User: What surface does this minibinder cover on its target, a thioredoxin domain-containing protein from Saccharomycetales?

Target: MSRVLLRPFLRSQASALQNPGSQQIRLNSSLIKEVTSLKQFKEEIATPKLSVVDFYATWCGPCKAIAPVLENFSNSYKDSTNFLKVDVDQNEEVAMEYGVSAMPTFVLFKNGEGIGKIVGANAQGLKKAIEEYK

Starting binder: DTEEFYSIMYYLYRLAKKIVKKLARQNGASDDIVRRFRRKIRKALRRFLRKFDANRDDGDLAPKTVEDFYKRLQKILKELKKFLKKNS

Advisor: It covers target W59, C60, G61 and P62, the neighbouring loops at V100 to M103 and G120 to A121, and an acidic edge at D89 and E92. Binder helix 1 makes most contacts, while helix 2 reaches target W59 and D89. All structures and binding effects here are computed and await experimental confirmation.

User: Binder L45 rests against target W59. Predict the outcome of L to I at position 45 on complex formation.

Advisor: Complex formation is predicted to be strongly disfavoured, with no reliable pose. Isoleucine branches nearer the backbone and may fit the tryptophan poorly from here.

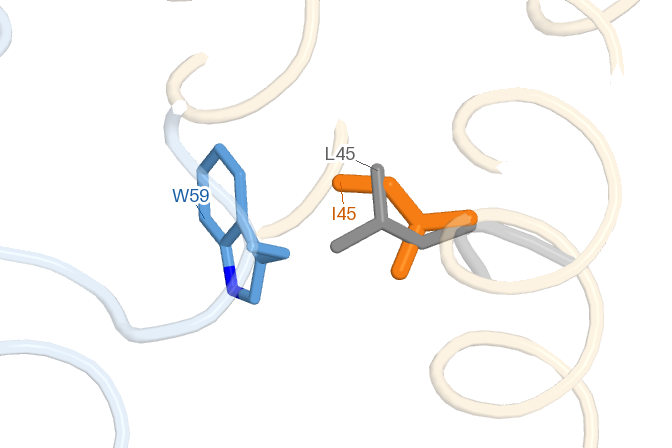
L to I at position 45 beside target W59, with the old side chain gray, the new one orange and the target blue. Here and below, any dashes link polar atoms that lie close in one sampled model; some don't hold up in repeat predictions, and the text doesn't count them.

User: Binder E3 touches target P62, G120 and A121, R42 pairs with target D89, and L45 meets target W59. Gain, loss or no change from E to I at position 3, R to I at 42 and L to R at 45?

Advisor: A large predicted loss, leaving the placement uncertain. Removing a salt bridge or putting charge into a hydrophobic contact could each contribute.

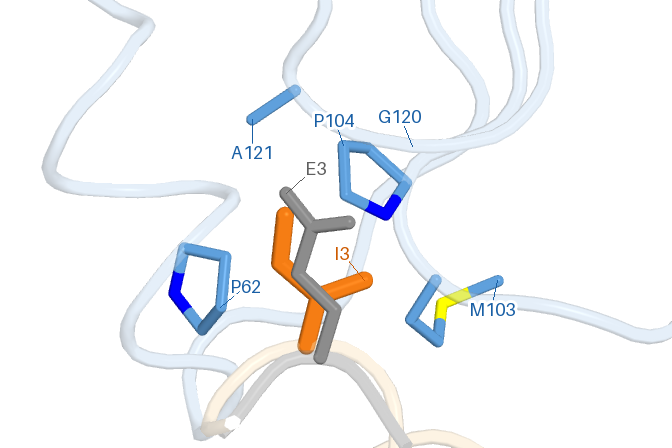
E to I at position 3 near target P62, G120 and A121.

User: Binder Y13 hydrogen-bonds to target D89, R14 to the target V100 backbone, and L45 touches target W59. What consequence do Y to H at position 13, R to L at 14 and L to F at 45 have?

Advisor: Predicted binding becomes much weaker, and no clear pose emerges. Leucine cannot replace arginine's hydrogen bond, and phenylalanine may crowd the tryptophan, but neither effect is isolated.

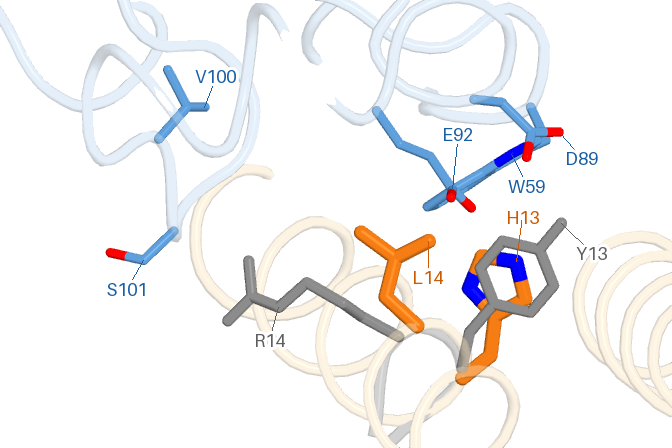
R to L at position 14 and Y to H at 13 near target D89 and V100.

User: After Y to H at position 13 alone, changing that contact with target D89, does the binder bind more or less avidly?

Advisor: Far less avidly, the prediction suggests, with no dependable pose. In this design, the shorter histidine may miss a supporting bond to the aspartate.

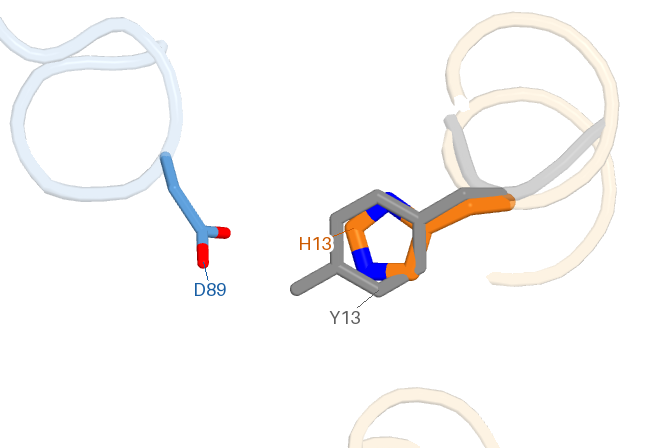
Y to H at position 13 beside target D89.

User: Binder L49 also leans on target W59. Could L to I at position 49 give a tighter hold?

Advisor: Yes, a much tighter predicted hold, making this the incumbent, the design that subsequent swaps build on. I49 still meets target W59, while binder K17 loses its salt bridge to target D89. Isoleucine may fit the ring better, though the contacts alone don't explain the gain.

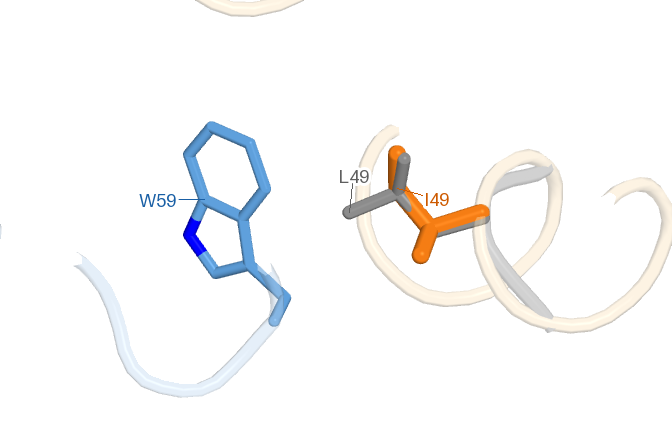
L to I at position 49 beside target W59.

User: Binder Y10 nestles against target W59, V88, V100, S101 and M103, R14 grazes target V100 and S101, and K17 pairs with target E92. Should I expect Y to M at position 10, R to A at 14 and K to A at 17 to boost binding?

Advisor: No, expect a steep decline. The pose is uncertain, plausibly because a broad aromatic contact and a salt bridge disappear together.

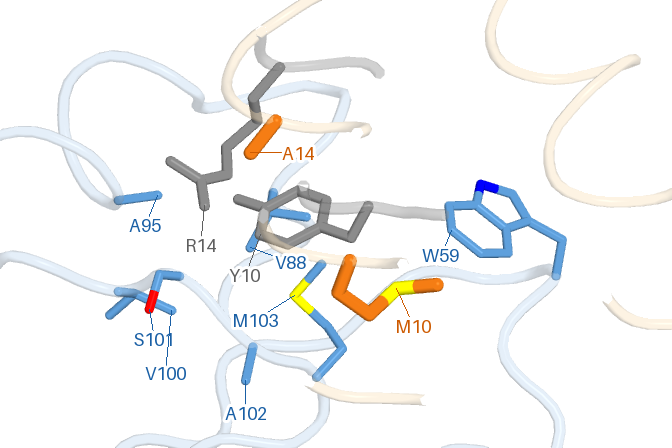
Y to M at position 10 and R to A at 14 near target W59, V100 and M103.

User: Binder E3 and S7 hydrogen-bond to the target backbone at A121 and M103 respectively, and L45 touches target W59. Predict the outcome of E to L at position 3, S to R at 7 and L to E at 45.

Advisor: Complex formation is predicted to be heavily disfavoured, without a trustworthy pose. Arginine may be too large for serine's place, and glutamate probably suits the tryptophan poorly.

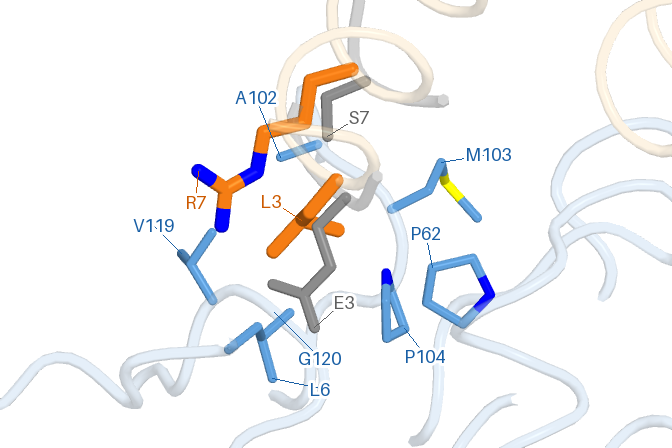
E to L at position 3 and S to R at 7 near target P62, A102 and M103.

User: Binder Y10, L45 and I49 all contact target W59. Gain, loss or no change from Y to F at position 10, L to Y at 45 and I to K at 49?

Advisor: A large computed loss, with no settled placement. Added bulk and charge may disrupt the packing around the tryptophan, though this round cannot apportion blame.

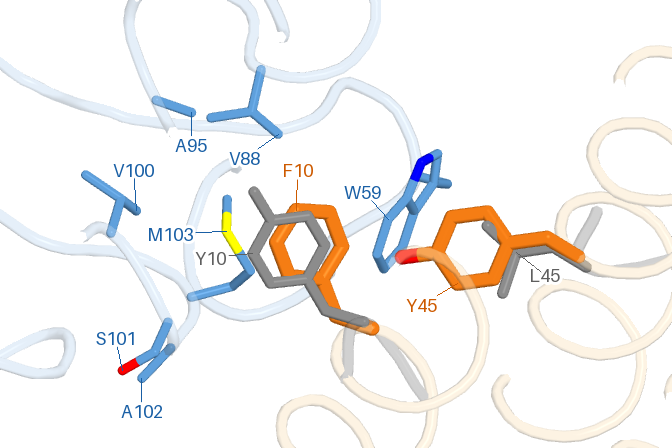
Y to F at position 10 and L to Y at 45 near target W59, V88 and M103.

User: Binder S7 touches target A102 and bonds to the target M103 backbone, while Y11 and K40 lack steady contacts. What consequence do S to T at position 7, Y to Q at 11 and K to E at 40 have?

Advisor: Predicted binding becomes stronger, and all three swaps join the incumbent. T7 keeps serine's contacts, Q11 hydrogen-bonds to the target S101 backbone, and E40 stays off the interface. Binder T2 leaves target P62. The added bond may help, but no swap earns individual credit.

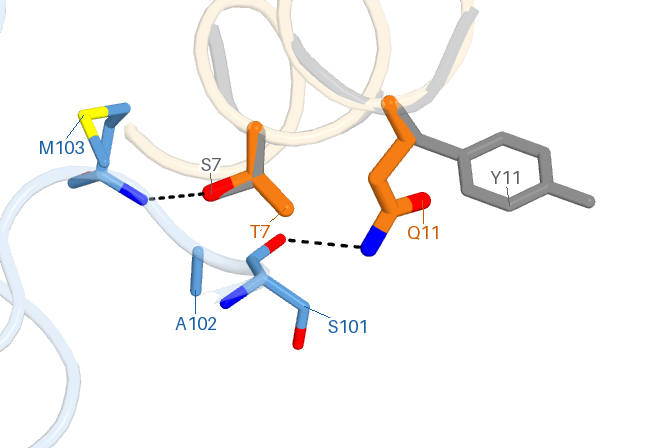
S to T at position 7 and Y to Q at 11 beside target S101, A102 and M103.

User: Binder D1 has no steady partner, E3 bonds to target A121, and I49 meets target W59. After D to E at position 1, E to K at 3 and I to L at 49, is binding more or less avid?

Advisor: Much less avid in the prediction, with the pose unresolved. Undoing the earlier gain at position 49 probably costs something, and reversing the charge at 3 may too.

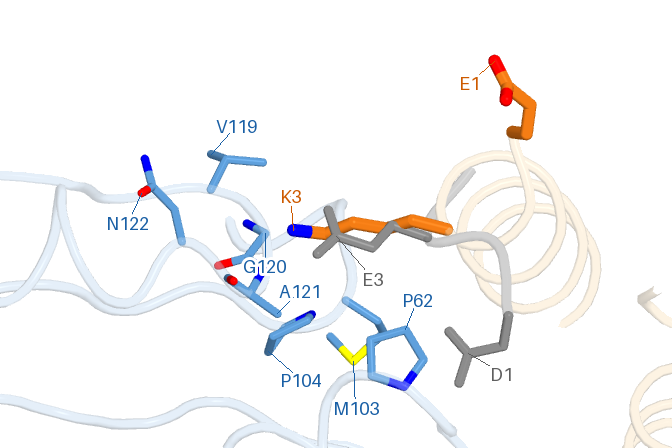
E to K at position 3 and D to E at 1 near target P62, G120 and A121.

User: Binder E3 and Q11 bond to the target backbone at A121 and S101, while R46 has no lasting contact. Could E to L at position 3, Q to T at 11 and R to W at 46 tighten the hold?

Advisor: No, the modelled hold is looser. L3 touches target V119 and G120, T11 only brushes target S101, and W46 lies against target T58 and W59. Binder positions 3, 7, 11 and 14 lose their bonds to the target backbone, which the new packing apparently cannot offset.

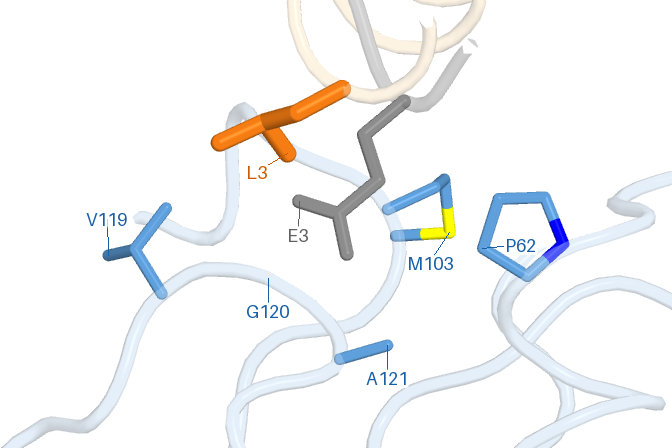
E to L at position 3 near target V119, G120 and A121.

User: Should I expect Q to R at position 11 alone, changing the partner of target S101, to boost binding?

Advisor: No, expect essentially no change, so the incumbent keeps Q11. Arginine makes the same backbone bond, and binder Y13 gains contact with target W59. Either long polar side chain seems adequate.

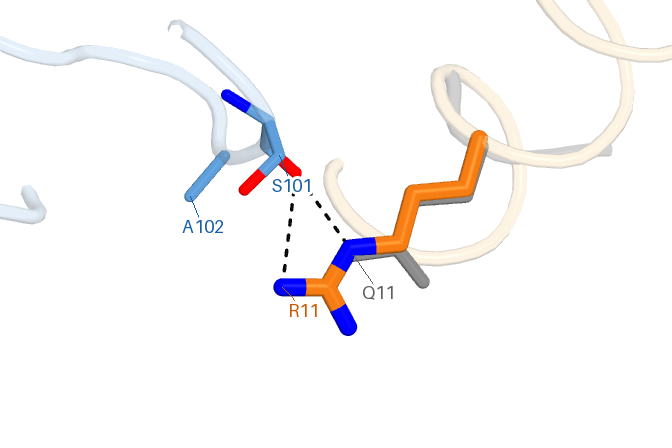
Q to R at position 11 beside target S101 and A102.

User: Binder T7 contacts target A102 and M103, R38 pairs with target E92, and R46 lacks a steady partner. Predict the outcome of T to Y at position 7, R to H at 38 and R to Q at 46.

Advisor: Complex formation is predicted to be strongly disfavoured, with no convincing pose. Tyrosine may not fit against the loop, and histidine is unlikely to preserve the salt bridge.

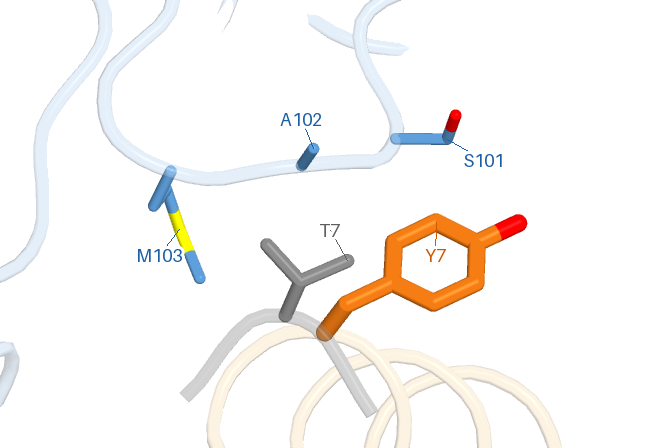
T to Y at position 7 beside target S101, A102 and M103.

User: Binder E3 and R14 bond to target A121 and V100, and I49 touches target W59. Gain, loss or no change from E to W at position 3, R to E at 14 and I to L at 49?

Advisor: A large predicted loss, and the placement is unclear. Besides the reversal at 49, the backbone bonds are at risk, and E14 may be repelled by the target's acidic edge.

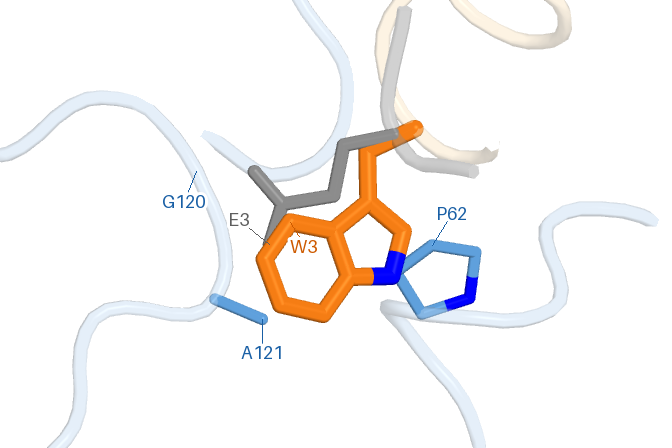
E to W at position 3 near target P62, G120 and A121.

User: Binder I8, in helix 1, makes no steady target contact. What consequence does I to A at position 8 have?

Advisor: Practically none; predicted binding is unchanged, and the incumbent stays. Alanine also sits off the interface, which probably explains the tolerance.

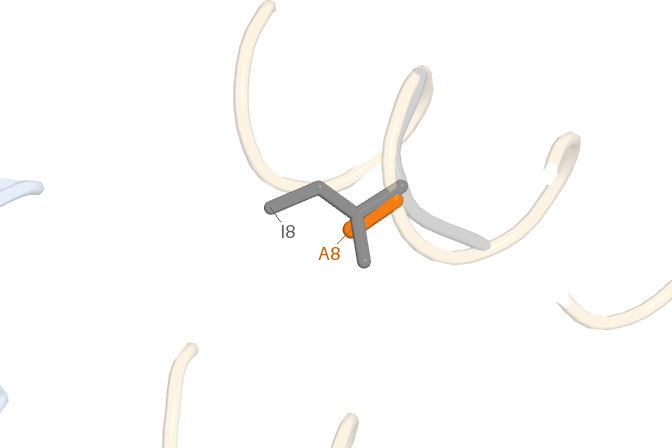
I to A at position 8, with no target residue close enough to draw.

User: Binder Y6 lies across target W59, C60, G61 and P62. After Y to F at position 6, does the binder bind more or less avidly?

Advisor: Apparently neither; computed binding looks similar, and Y6 stays. Phenylalanine covers the same residues, while binder T2 and Y13 pick up target P62 and W59 respectively. The hydroxyl seems dispensable.

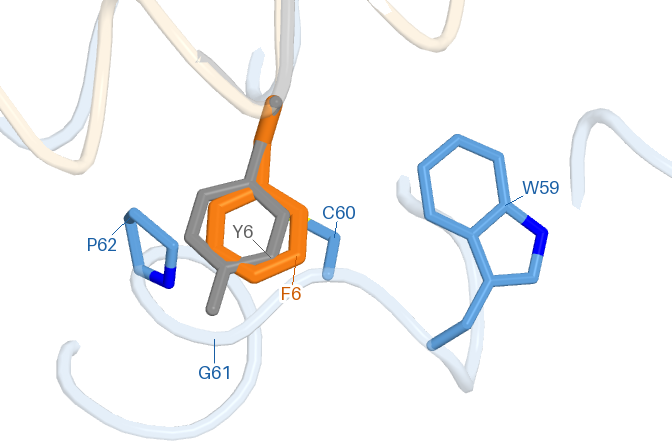
Y to F at position 6 against target W59, C60, G61 and P62.

User: Binder D1 lacks a steady contact, T7 meets target A102 and M103, and R14 meets target V100 and S101. Could D to W at position 1, T to Y at 7 and R to Q at 14 tighten the hold?

Advisor: No, a far looser hold is predicted, without a reliable pose. Bulk at position 7 is again a suspect, although other swaps accompany it.

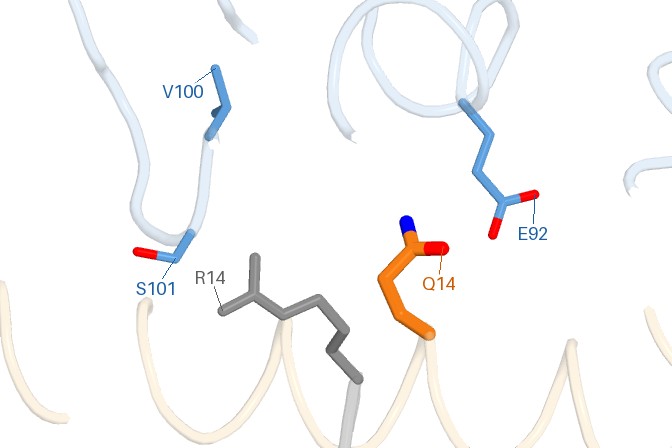
R to Q at position 14 near target E92, V100 and S101.

User: Binder Y13 bonds to target D89, while I8 and helix 3's K82 have no steady contacts. Should I expect I to A at position 8, Y to H at 13 and K to Q at 82 to boost binding?

Advisor: Yes, a boost is predicted, and this becomes the incumbent. The pose shifts, with H13 only skimming target W59 and D89, and A8 and Q82 off the interface. Binder M9 now reaches target W59, Y10 bonds to the target V100 backbone, and K17 regains target D89, though R14 stops resting on target S101.

These new contacts may compensate for tyrosine's lost bond. The histidine swap fares badly alone in the starting design, so its effect appears to depend on the surrounding sequence.

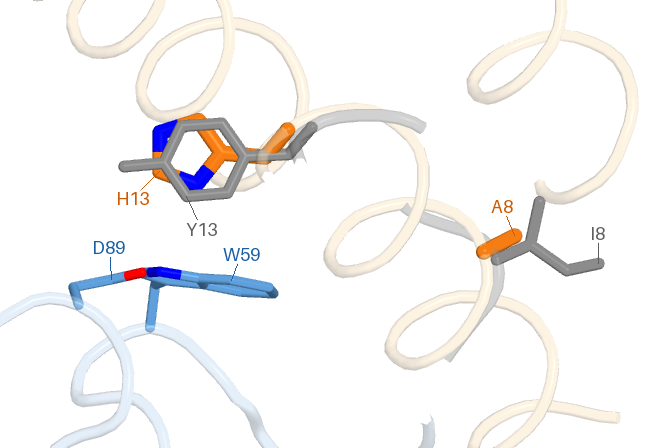
Y to H at position 13 and I to A at 8, with target W59 and D89.

User: Which design is best overall, and what does this target want?

Advisor: That incumbent is best, with predicted binding far stronger than at the start. It carries T7, A8, Q11, H13, E40, I49 and Q82.

Final binder: DTEEFYTAMYQLHRLAKKIVKKLARQNGASDDIVRRFRREIRKALRRFIRKFDANRDDGDLAPKTVEDFYKRLQKILKELKQFLKKNS

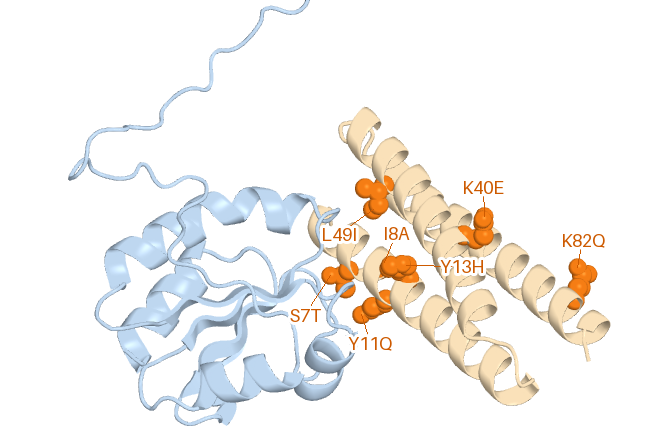
The final complex, with the target pale blue, the binder pale orange and side chains that differ from the start as orange spheres.

The predictions favour hydrophobic packing around target W59, from binder rings at 6 and 10, M9, L45 and I49. Shape matters, since leucine beats isoleucine at 45 and the reverse holds at 49.

They also favour side chains that hydrogen-bond to the target's loop backbones: E3, a small serine or threonine at 7, glutamine or arginine at 11, and R14. Positive charges at binder 17 and 38 complement the target's acidic edge.

Designs with bulk at 7, charge at 45 or 49, aromatics at 45, or replacements for E3 or R14 are predicted to bind worse, though those warnings all come from combined swaps.